The nanobody covers a largely helical surface on a bacterial Dabb family protein. One alanine-rich helix offers a low, nonpolar face bordered by charged side chains. A second helix contributes a tryptophan, and a strand runs along the edge of the site.

Target sequence: MFVHIFAFKWNDGATAAHIAAAKAAVVAFKDTCPGLVDVFIGENVSANSPGYTTSAAMLFTDRAAYDAYVVHPDHQALLGWLVPLIDPLEIDFEA

Starting nanobody: QVQLVETGGGLVQPGGSLRLSCAASGFTFDIDLIGWARQVPGKGLEWVSYIIEDGSAFYQDSVKGRFTISRDNAKSTVYLQMNSLKPEDTAVYYCATVSVDDGTGRGRHSWGQGTQVTVSS

This is the structural model for those sequences.
């Protein structure tokens, strides 16, 4: 199992619609990315990560499934508009 | 439960146009994401275009500038106008919805039965 965890700080240009779109797009990867076992995305409620208001966990069968996701057209399309709007934190590990 | 019915597929020559329609019905009106995914022969499934609740539209890079997604809320219908079609656009096109359950952080997904689009000379 390869676990990909991320959280976002949202820049001033981001709207509620962008936040909703990012959450829906991340969940939608479950339909199109082979080897993506499960996806969770929601509001970060931790007091210990101030500013990282959106957080997610993506569970892949293996590292190869994660590598395929990285280059998947759906992921690239999301990054095209998302990256300028966020300051991301990523945590990846084998489980 | 959302029900989705696609129409408008068919055979068209390269450079041609088609308009796909997706009629949505049911008690749950998913406002998070509705749009179109395609199954390309010999390849995987990919999202093509979708609209979120505020009407913003998103497109895969390979269709940007050629395809236009629109929504008619009065008819509960989503459209995909496909112009300048290429053989690479040949696929089964599915209308689909995604909603995010804020309580669990998980998605709910509904899919239509699909409509074939074939671009061939």
């Amino acid at each position: 199992m390869f676990v990909h965890i991320f959280a976002f700080k949202w820049n001033d240009g981001a709207t509620a619609a962008h936040i909703a779109a990012a959450k829906a797009a991340v969940v939608a990867f479950k339909d199109t990315c082979p080897g993506l076992v499960d996806v969770f995305i929601g509001e970060n409620v931790s007091a210990n990560s101030p500013g990282y208001t959106t957080s997610a966990a993506m569970l892949f069968t293996d590292r190869a499934a994660y590598d395929a996701y990285v280059v998947h057209p759906d992921h690239q399309a999301l990054l095209g508009w998302l990256v300028p709007l966020i300051d991301p934190l990523e945590i990846d590990f084998e489980a | 439960q959302v029900q989705l019915v696609e129409t408008g597929g068919g055979l068209v020559q390269p450079g041609g146009s088609l308009r796909l329609s997706c009629a949505a019905s049911g008690f749950t009106f998913d406002i998070d994401l509705i749009g179109w995914a395609r199954q390309v022969p010999g390849k995987g499934l990919e999202w093509v275009s979708y609209i979120i609740e505020d009407g913003s539209a998103f497109y895969q890079d390979s269709v940007k500038g050629r395809f236009t997604i629109s929504r008619d809320n009065a008819k509960s219908t989503v459209y995909l106008q496909m112009n300048s079609l290429k053989p690479e656009d040949t696929a089964v096109y599915y209308c689909a919805t995604v909603s995010v359950d804020d309580g669990t952080g998980r998605g709910r997904h509904s899919w239509g039965q699909g409509t074939q689009v074939t671009v061939s000379s």

All structures and binding effects described here come from computation, and none is an experimental measurement. Residues are numbered sequentially along each chain, not by an antibody numbering scheme. Each candidate carries swaps in the binder and is compared with the parent, the best design up to that point.

## Candidate 1: positions 58 and 59

F58W/Y59K, in CDR2, is expected to reduce affinity sharply. In the parent, Phe58 rests against the target's Ala21 and Trp81, while Tyr59 only grazes its Ala77. The candidate has no reliable binding pose. The larger indole may crowd the space beside Trp81, but the new lysine could equally be responsible.

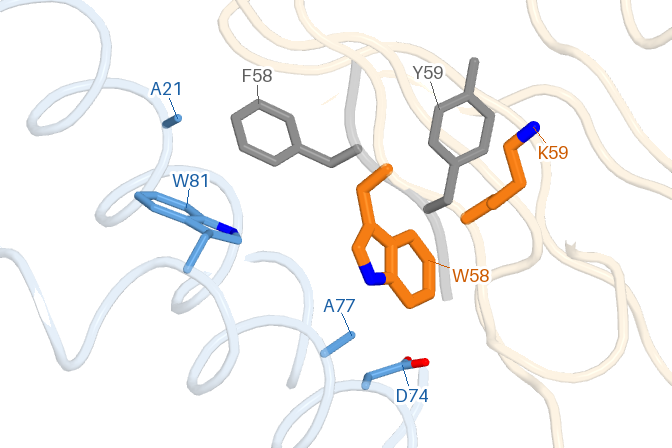
F58W/Y59K near the target's Ala21, Asp74, Ala77 and Trp81, with old side chains in gray, new ones in orange and target residues in blue. Throughout, dashed lines are the polar contacts of just the one model drawn; a bond that most other predictions lack is treated as absent in the text.

## Candidate 2: positions 98 and 106

With V98I/R106L in CDR3, expected affinity falls steeply. The parent's Val98 lies against the target's Val27 and Ala28, and its Arg106 forms a salt bridge with Asp38 while leaning on Phe40. Leucine cannot pair with a carboxylate, and isoleucine adds bulk against the helix. Either could explain why no dependable pose emerges.

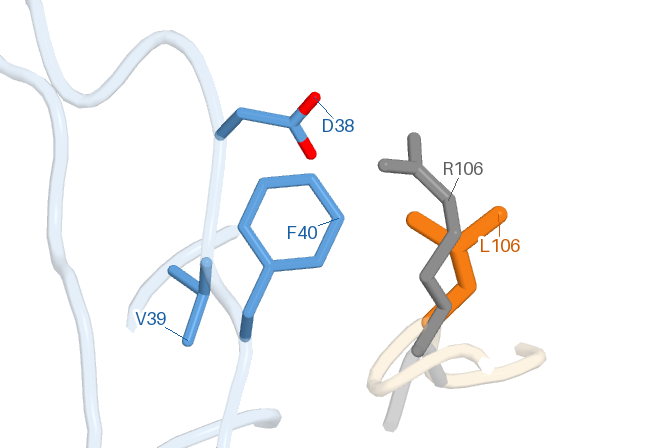
R106L overlaid on the parent's pose, beside the target's Asp38, Val39 and Phe40.

## Candidate 3: positions 52 and 59

The CDR2 pair I52S/Y59K is expected to reduce affinity greatly. Binder Ile52 covers the target's Ala21, a nonpolar contact that a small, polar serine would struggle to make. The pose becomes uncertain. Because Y59K also appears in candidate 1, losing the tyrosine next to the target's Ala77 may contribute to both results.

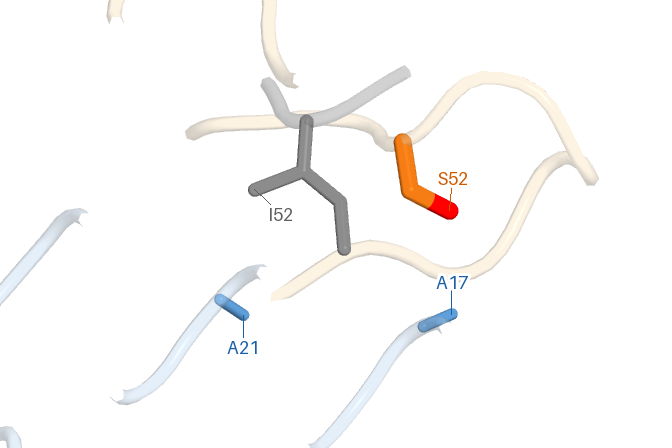
I52S beside the target's Ala17 and Ala21.

## Candidate 4: positions 53 and 105

E53A/G105A is expected to enhance affinity, and this candidate becomes the parent. In CDR2, Glu53 has no stable target contact, and its replacement only brushes the target's Ala17. In CDR3, Ala105 keeps the backbone-to-backbone hydrogen bond that glycine makes with the target's Ile41.

The larger changes lie elsewhere. Binder Asp32 now meets Ala20, Leu33 reaches Ala25, and Tyr50 hydrogen bonds to Trp81. Meanwhile, binder Trp47 loses its hydrogen bond to the Ala28 backbone and its contact with Thr32, and Val98 leaves Val27. A small reseating of the nanobody may underlie the gain, which cannot be assigned to either swap alone.

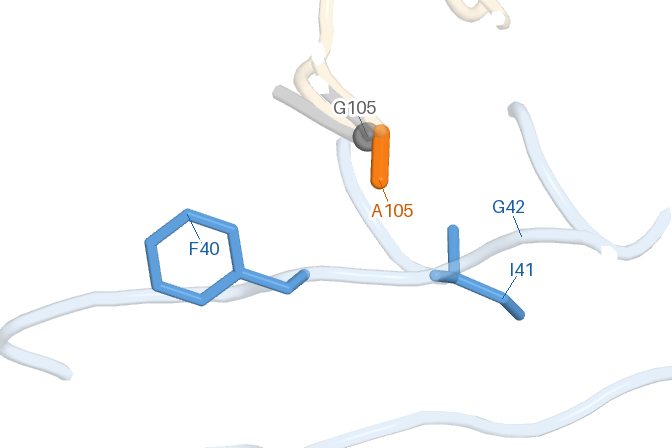
G105A beside the target's Phe40, Ile41 and Gly42.

## Candidate 5: positions 50 and 106

For Y50M/R106K, the expected result is a large loss of affinity. The parent's Tyr50, in CDR2, both touches and hydrogen bonds to the target's Trp81, and methionine offers neither the ring nor the hydroxyl. Lysine keeps the charge of Arg106 but lacks its flat guanidinium group, which may suit the target's Asp38 and Phe40. No trustworthy pose is found.

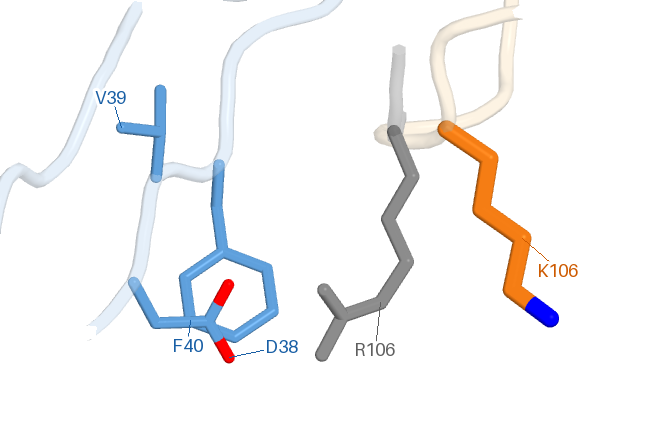
R106K beside the target's Asp38, Val39 and Phe40.

## Candidate 6: positions 32 and 109

D32L/H109R is expected to reduce affinity substantially. In the parent, Asp32 of CDR1 touches the target's Ala20, while His109 of CDR3 lies against Val27 and Asp31 and hydrogen bonds to the latter. Arginine could in principle pair with that aspartate, but its length may be hard to accommodate. With the pose unresolved, the cause remains open.

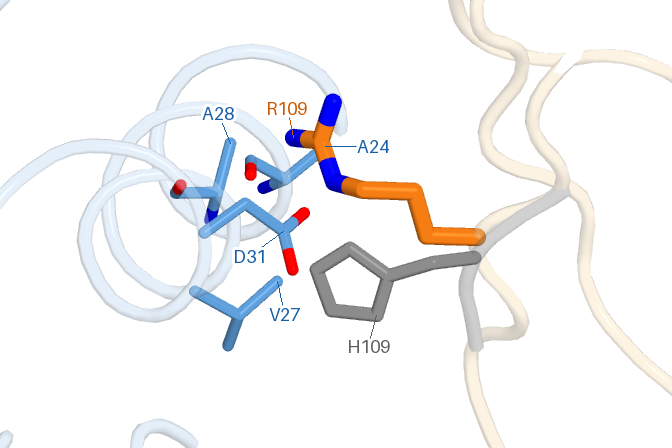
H109R overlaid on the parent's pose, near the target's Ala24, Val27, Ala28 and Asp31.

## Candidate 7: positions 32 and 102

The conservative swaps D32N/D102E bring a large drop in expected affinity. Binder Asn32 keeps the contact with the target's Ala20, adds a hydrogen bond to its backbone and reaches Ala24. In CDR3, Glu102 preserves the aspartate's salt bridge to the target's Lys23. These contacts do not explain the loss, and they show that extra interactions need not improve a prediction.

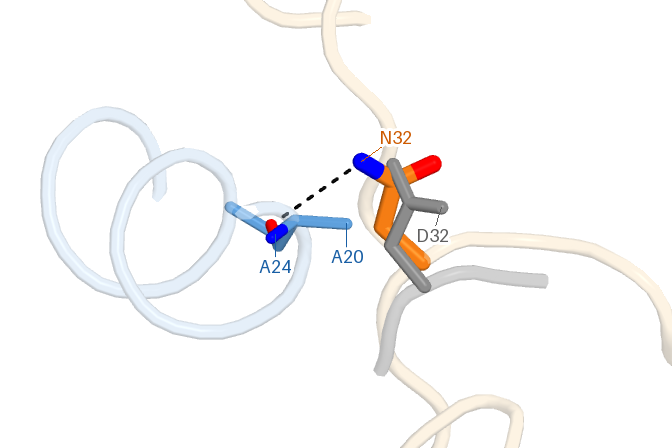
D32N beside the target's Ala20 and Ala24.

## Candidate 8: positions 58 and 98

F58S/V98A is expected to reduce affinity by a wide margin. In the current parent, Phe58 sits against the target's Trp81, and Val98 covers its Ala24 and Ala28. Both swaps remove nonpolar bulk, probably leaving gaps over these residues, and the candidate lacks a convincing pose. Enlarging the same positions, in candidates 1 and 2, also accompanies steep predicted losses.

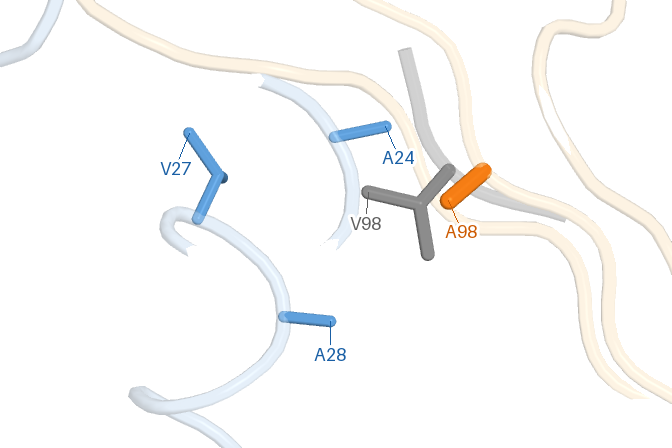
V98A beside the target's Ala24, Val27 and Ala28.

## Candidate 9: positions 32 and 106

Under D32W/R106G, expected affinity declines sharply. Tryptophan puts a bulky ring where binder Asp32 meets the target's Ala20. Glycine removes the side chain that engages the target's Asp38 and Phe40, and may loosen CDR3. Either effect could account for the absence of a settled pose.

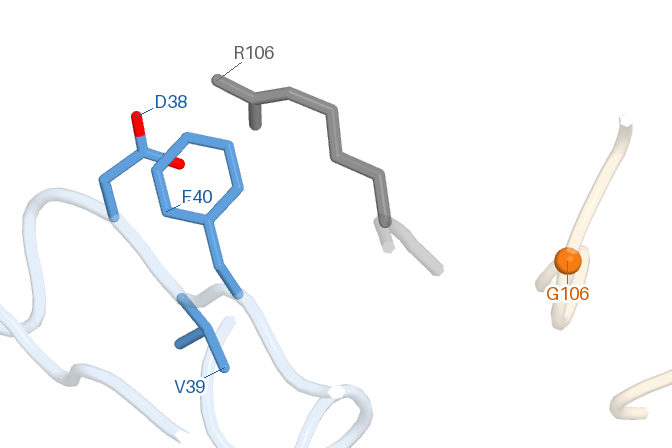
R106G overlaid on the parent's pose, beside the target's Asp38, Val39 and Phe40.

## Candidate 10: positions 99 and 109

S99Y/H109Y, within CDR3, is expected to reduce affinity severely. The parent's Ser99 only skims the target's Ala24 and Val27, and His109 hydrogen bonds to its Asp31. No reliable pose results. One reading is that the tyrosine rings need more room than exists between this loop and the helix.

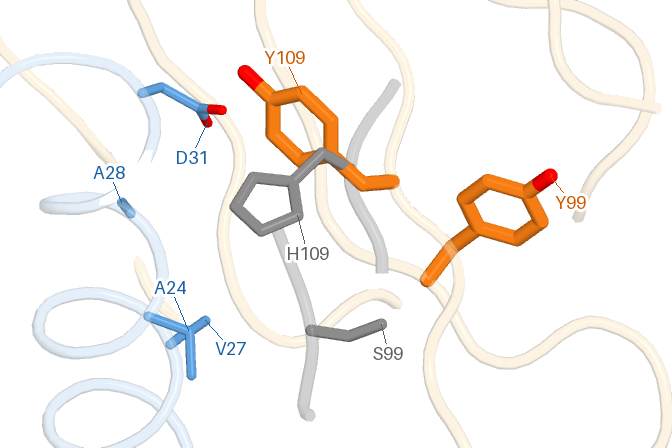
S99Y/H109Y overlaid on the parent's pose, near the target's Ala24, Val27, Ala28 and Asp31.

## Candidate 11: positions 59 and 102

Y59W/D102N is expected to reduce affinity. Binder Trp59 grazes the target's Ala77 just as tyrosine does. At binder position 102, the salt bridge with the target's Lys23 becomes a hydrogen bond from a neutral amide. Losing the charge pair may outweigh a new contact between binder Val100 and the target's Ala24, although the tryptophan could also carry a cost.

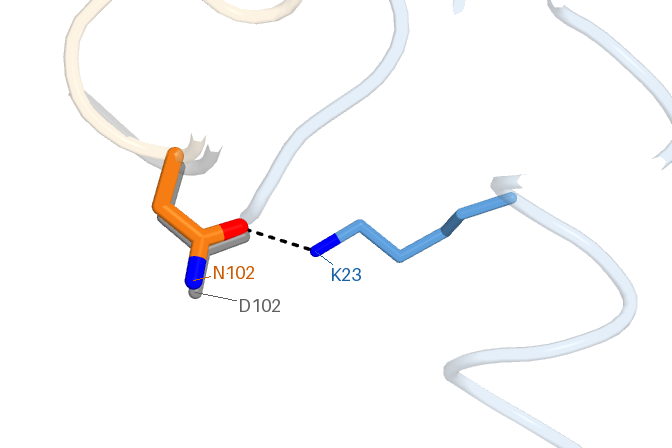
D102N beside the target's Lys23.

## Candidate 12: positions 100 and 105

The CDR3 swaps V100Y/A105T are expected to reduce affinity greatly. The parent's Val100 fits among the target's Lys23, Val27 and Ile41, and Ala105 bonds through its backbone to Ile41. Both replacements are larger and may push the loop away from the junction of helix and strand. The pose is too uncertain to confirm this.

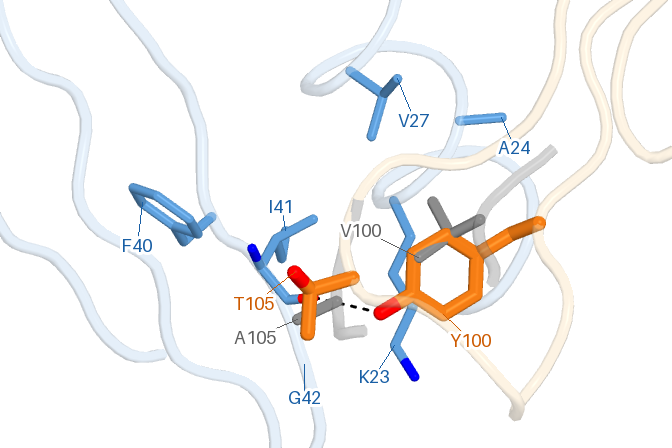
V100Y/A105T near the target's Lys23, Ala24, Val27, Phe40, Ile41 and Gly42.

## Candidate 13: positions 50 and 52

With Y50L/I52L, a large reduction in affinity is expected. Leucine at binder position 50 cannot make the tyrosine's hydrogen bond to the target's Trp81. At position 52 it keeps the volume of isoleucine but moves the branch point, which may spoil the fit against the target's Ala17, His18 and Ala21. The candidate has no well-defined pose.

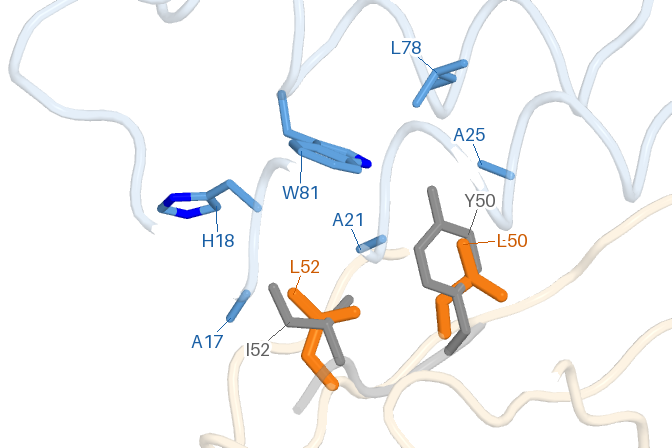
Y50L/I52L overlaid on the parent's pose, near the target's Ala17, His18, Ala21, Ala25, Leu78 and Trp81.

## Candidate 14: positions 31 and 56

I31V/S56E is expected to enhance affinity and is carried forward in the new parent. Position 31 of CDR1 has no lasting target contact with either side chain. In CDR2, Ser56 also has none, but the longer glutamate reaches the target's His18 and hydrogen bonds to it. Binder Val100 gains contact with Ala24, while Val98 loses Ala28. The new polar link is a plausible source of the gain, though it is not tested alone.

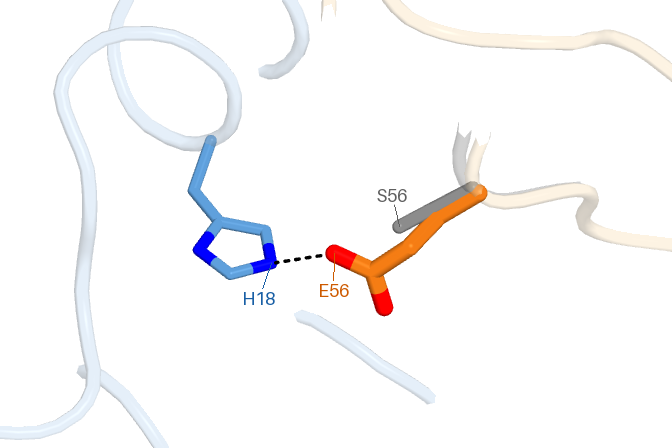
S56E beside the target's His18.

## Candidate 15: positions 105 and 109

A105G/H109S is expected to enhance affinity, making this candidate the parent. Before the swaps, binder Ala105 touches the target's Phe40 and bonds to the Ile41 backbone, while His109 touches Val27 and hydrogen bonds to Asp31. Afterward, Gly105 only brushes Val27 and Ile41, and Ser109 scarcely reaches Asp31. Binder Trp47 also loses contact with Ala28.

These thinner contacts do not account for the gain. Smaller residues may ease strain in CDR3, but that is conjecture. The return to glycine also shows that the alanine from candidate 4 is dispensable in this setting.

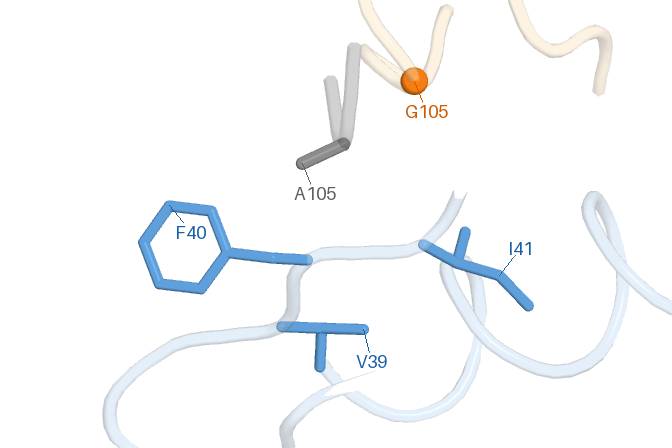
A105G beside the target's Val39, Phe40 and Ile41.

## Candidate 16: positions 32 and 53

For D32L/A53P, expected affinity drops steeply. Binder Leu32 contacts the target's Ala24 instead of Ala20, and Pro53 gives up alanine's light touch on Ala17. Binder Trp47 regains Ala28, but Leu33 loses Ala25, Ile52 loses His18 and Val100 loses Ala24. This spread suggests a shift along the helix, perhaps because proline constrains CDR2 or leucine repositions CDR1.

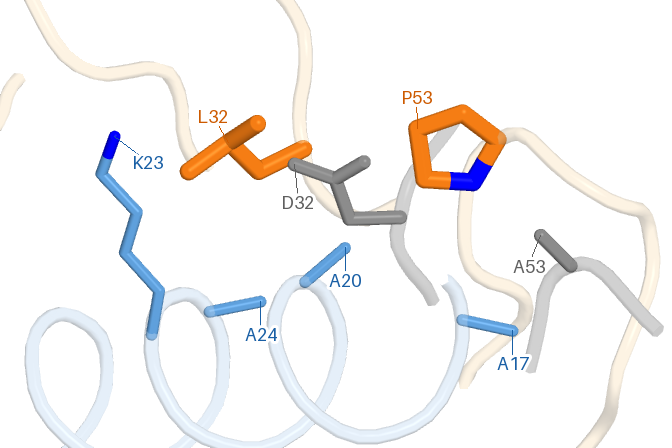
D32L/A53P near the target's Ala17, Ala20, Lys23 and Ala24.

## Candidate 17: positions 50 and 100

Y50D/V100T is expected to reduce affinity heavily. Aspartate is much shorter than the binder tyrosine that bonds to the target's Trp81, and brings a charge into largely nonpolar surroundings. Threonine resembles Val100 in shape but introduces a hydroxyl beside the target's Lys23, Ala24 and Val27. Burying either polar group could be costly, and no credible pose emerges.

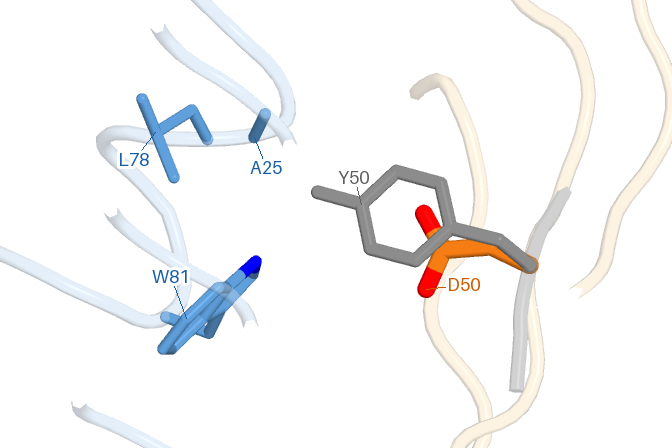
Y50D overlaid on the parent's pose, near the target's Ala25, Leu78 and Trp81.

## Candidate 18: positions 59 and 100

Y59W/V100L is expected to reduce affinity. Binder Trp59 again makes only glancing contact with the target's Ala77. Leu100 keeps valine's contacts with the target's Lys23 and Ala24 but trades Val27 for Ala20, suggesting that the compact valine fits better. Since Y59W also occurs in candidate 11, it may contribute to both losses.

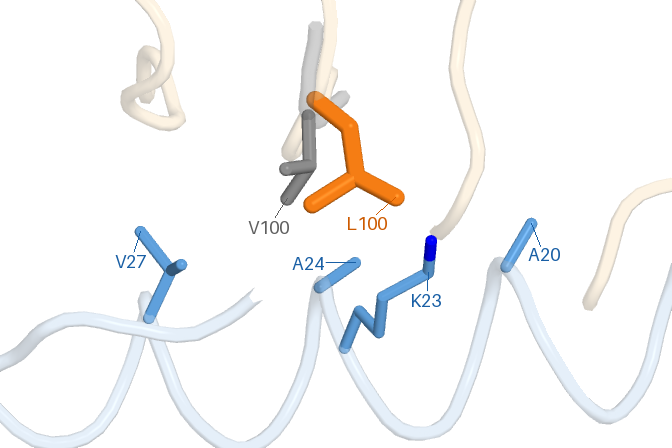
V100L beside the target's Ala20, Lys23, Ala24 and Val27.

## The resulting design

Candidate 15 is the best design overall. It differs from the start by I31V/E53A/S56E/H109S, has a confidently modelled interface and is expected to enhance affinity greatly over the starting nanobody.

Final sequence: QVQLVETGGGLVQPGGSLRLSCAASGFTFDVDLIGWARQVPGKGLEWVSYIIADGEAFYQDSVKGRFTISRDNAKSTVYLQMNSLKPEDTAVYYCATVSVDDGTGRGRSSWGQGTQVTVSS

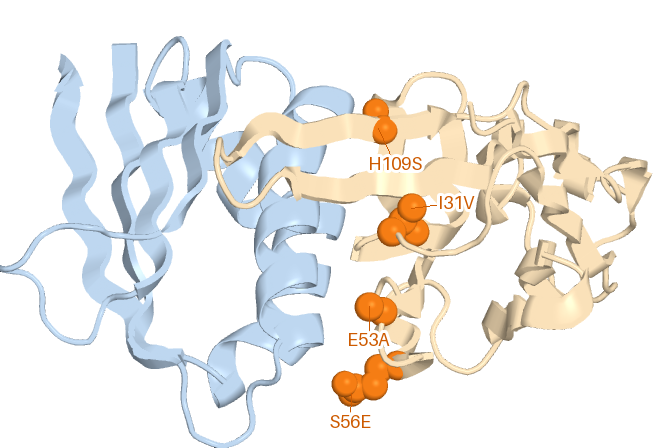
The whole final complex, with the target in pale blue, the binder in pale orange and side chains that differ from the start as orange spheres.

## What the target wants from a binder

The predictions favor compact, nonpolar side chains over the alanine-rich helix. Binder Ile52 covers Ala17, His18 and Ala21, Leu33 covers Ala24 and Ala25, Val98 meets Ala24 and Ala28, and Val100 meets Lys23, Ala24 and Val27. At the target's Trp81, the preferred partners are aromatic: Phe58 for packing and Tyr50 for a hydrogen bond. Framework residues Leu45, Trp47, Gln60 and Trp111 extend the interface to the target's Thr32, Asp74, Pro73 and Asp31, respectively.

Around this core, the predictions favor acidic binder residues, with Asp102 paired to Lys23, Glu56 bonded to His18, Asp32 against Ala20 and Asp54 against Ala17. Small residues suit binder positions 53, 105 and 109. Every candidate that replaces Tyr59 or Arg106 has lower predicted affinity, so both are worth keeping, although neither is among the final design's main contacts.

The predictions disfavor added bulk in CDR3, small or polar replacements in the nonpolar core, and loss of the charge facing Lys23. Because all swaps come in pairs, these preferences are inferences about individual positions. Overall, the modelled fit to the helix appears to matter more than simply adding contacts.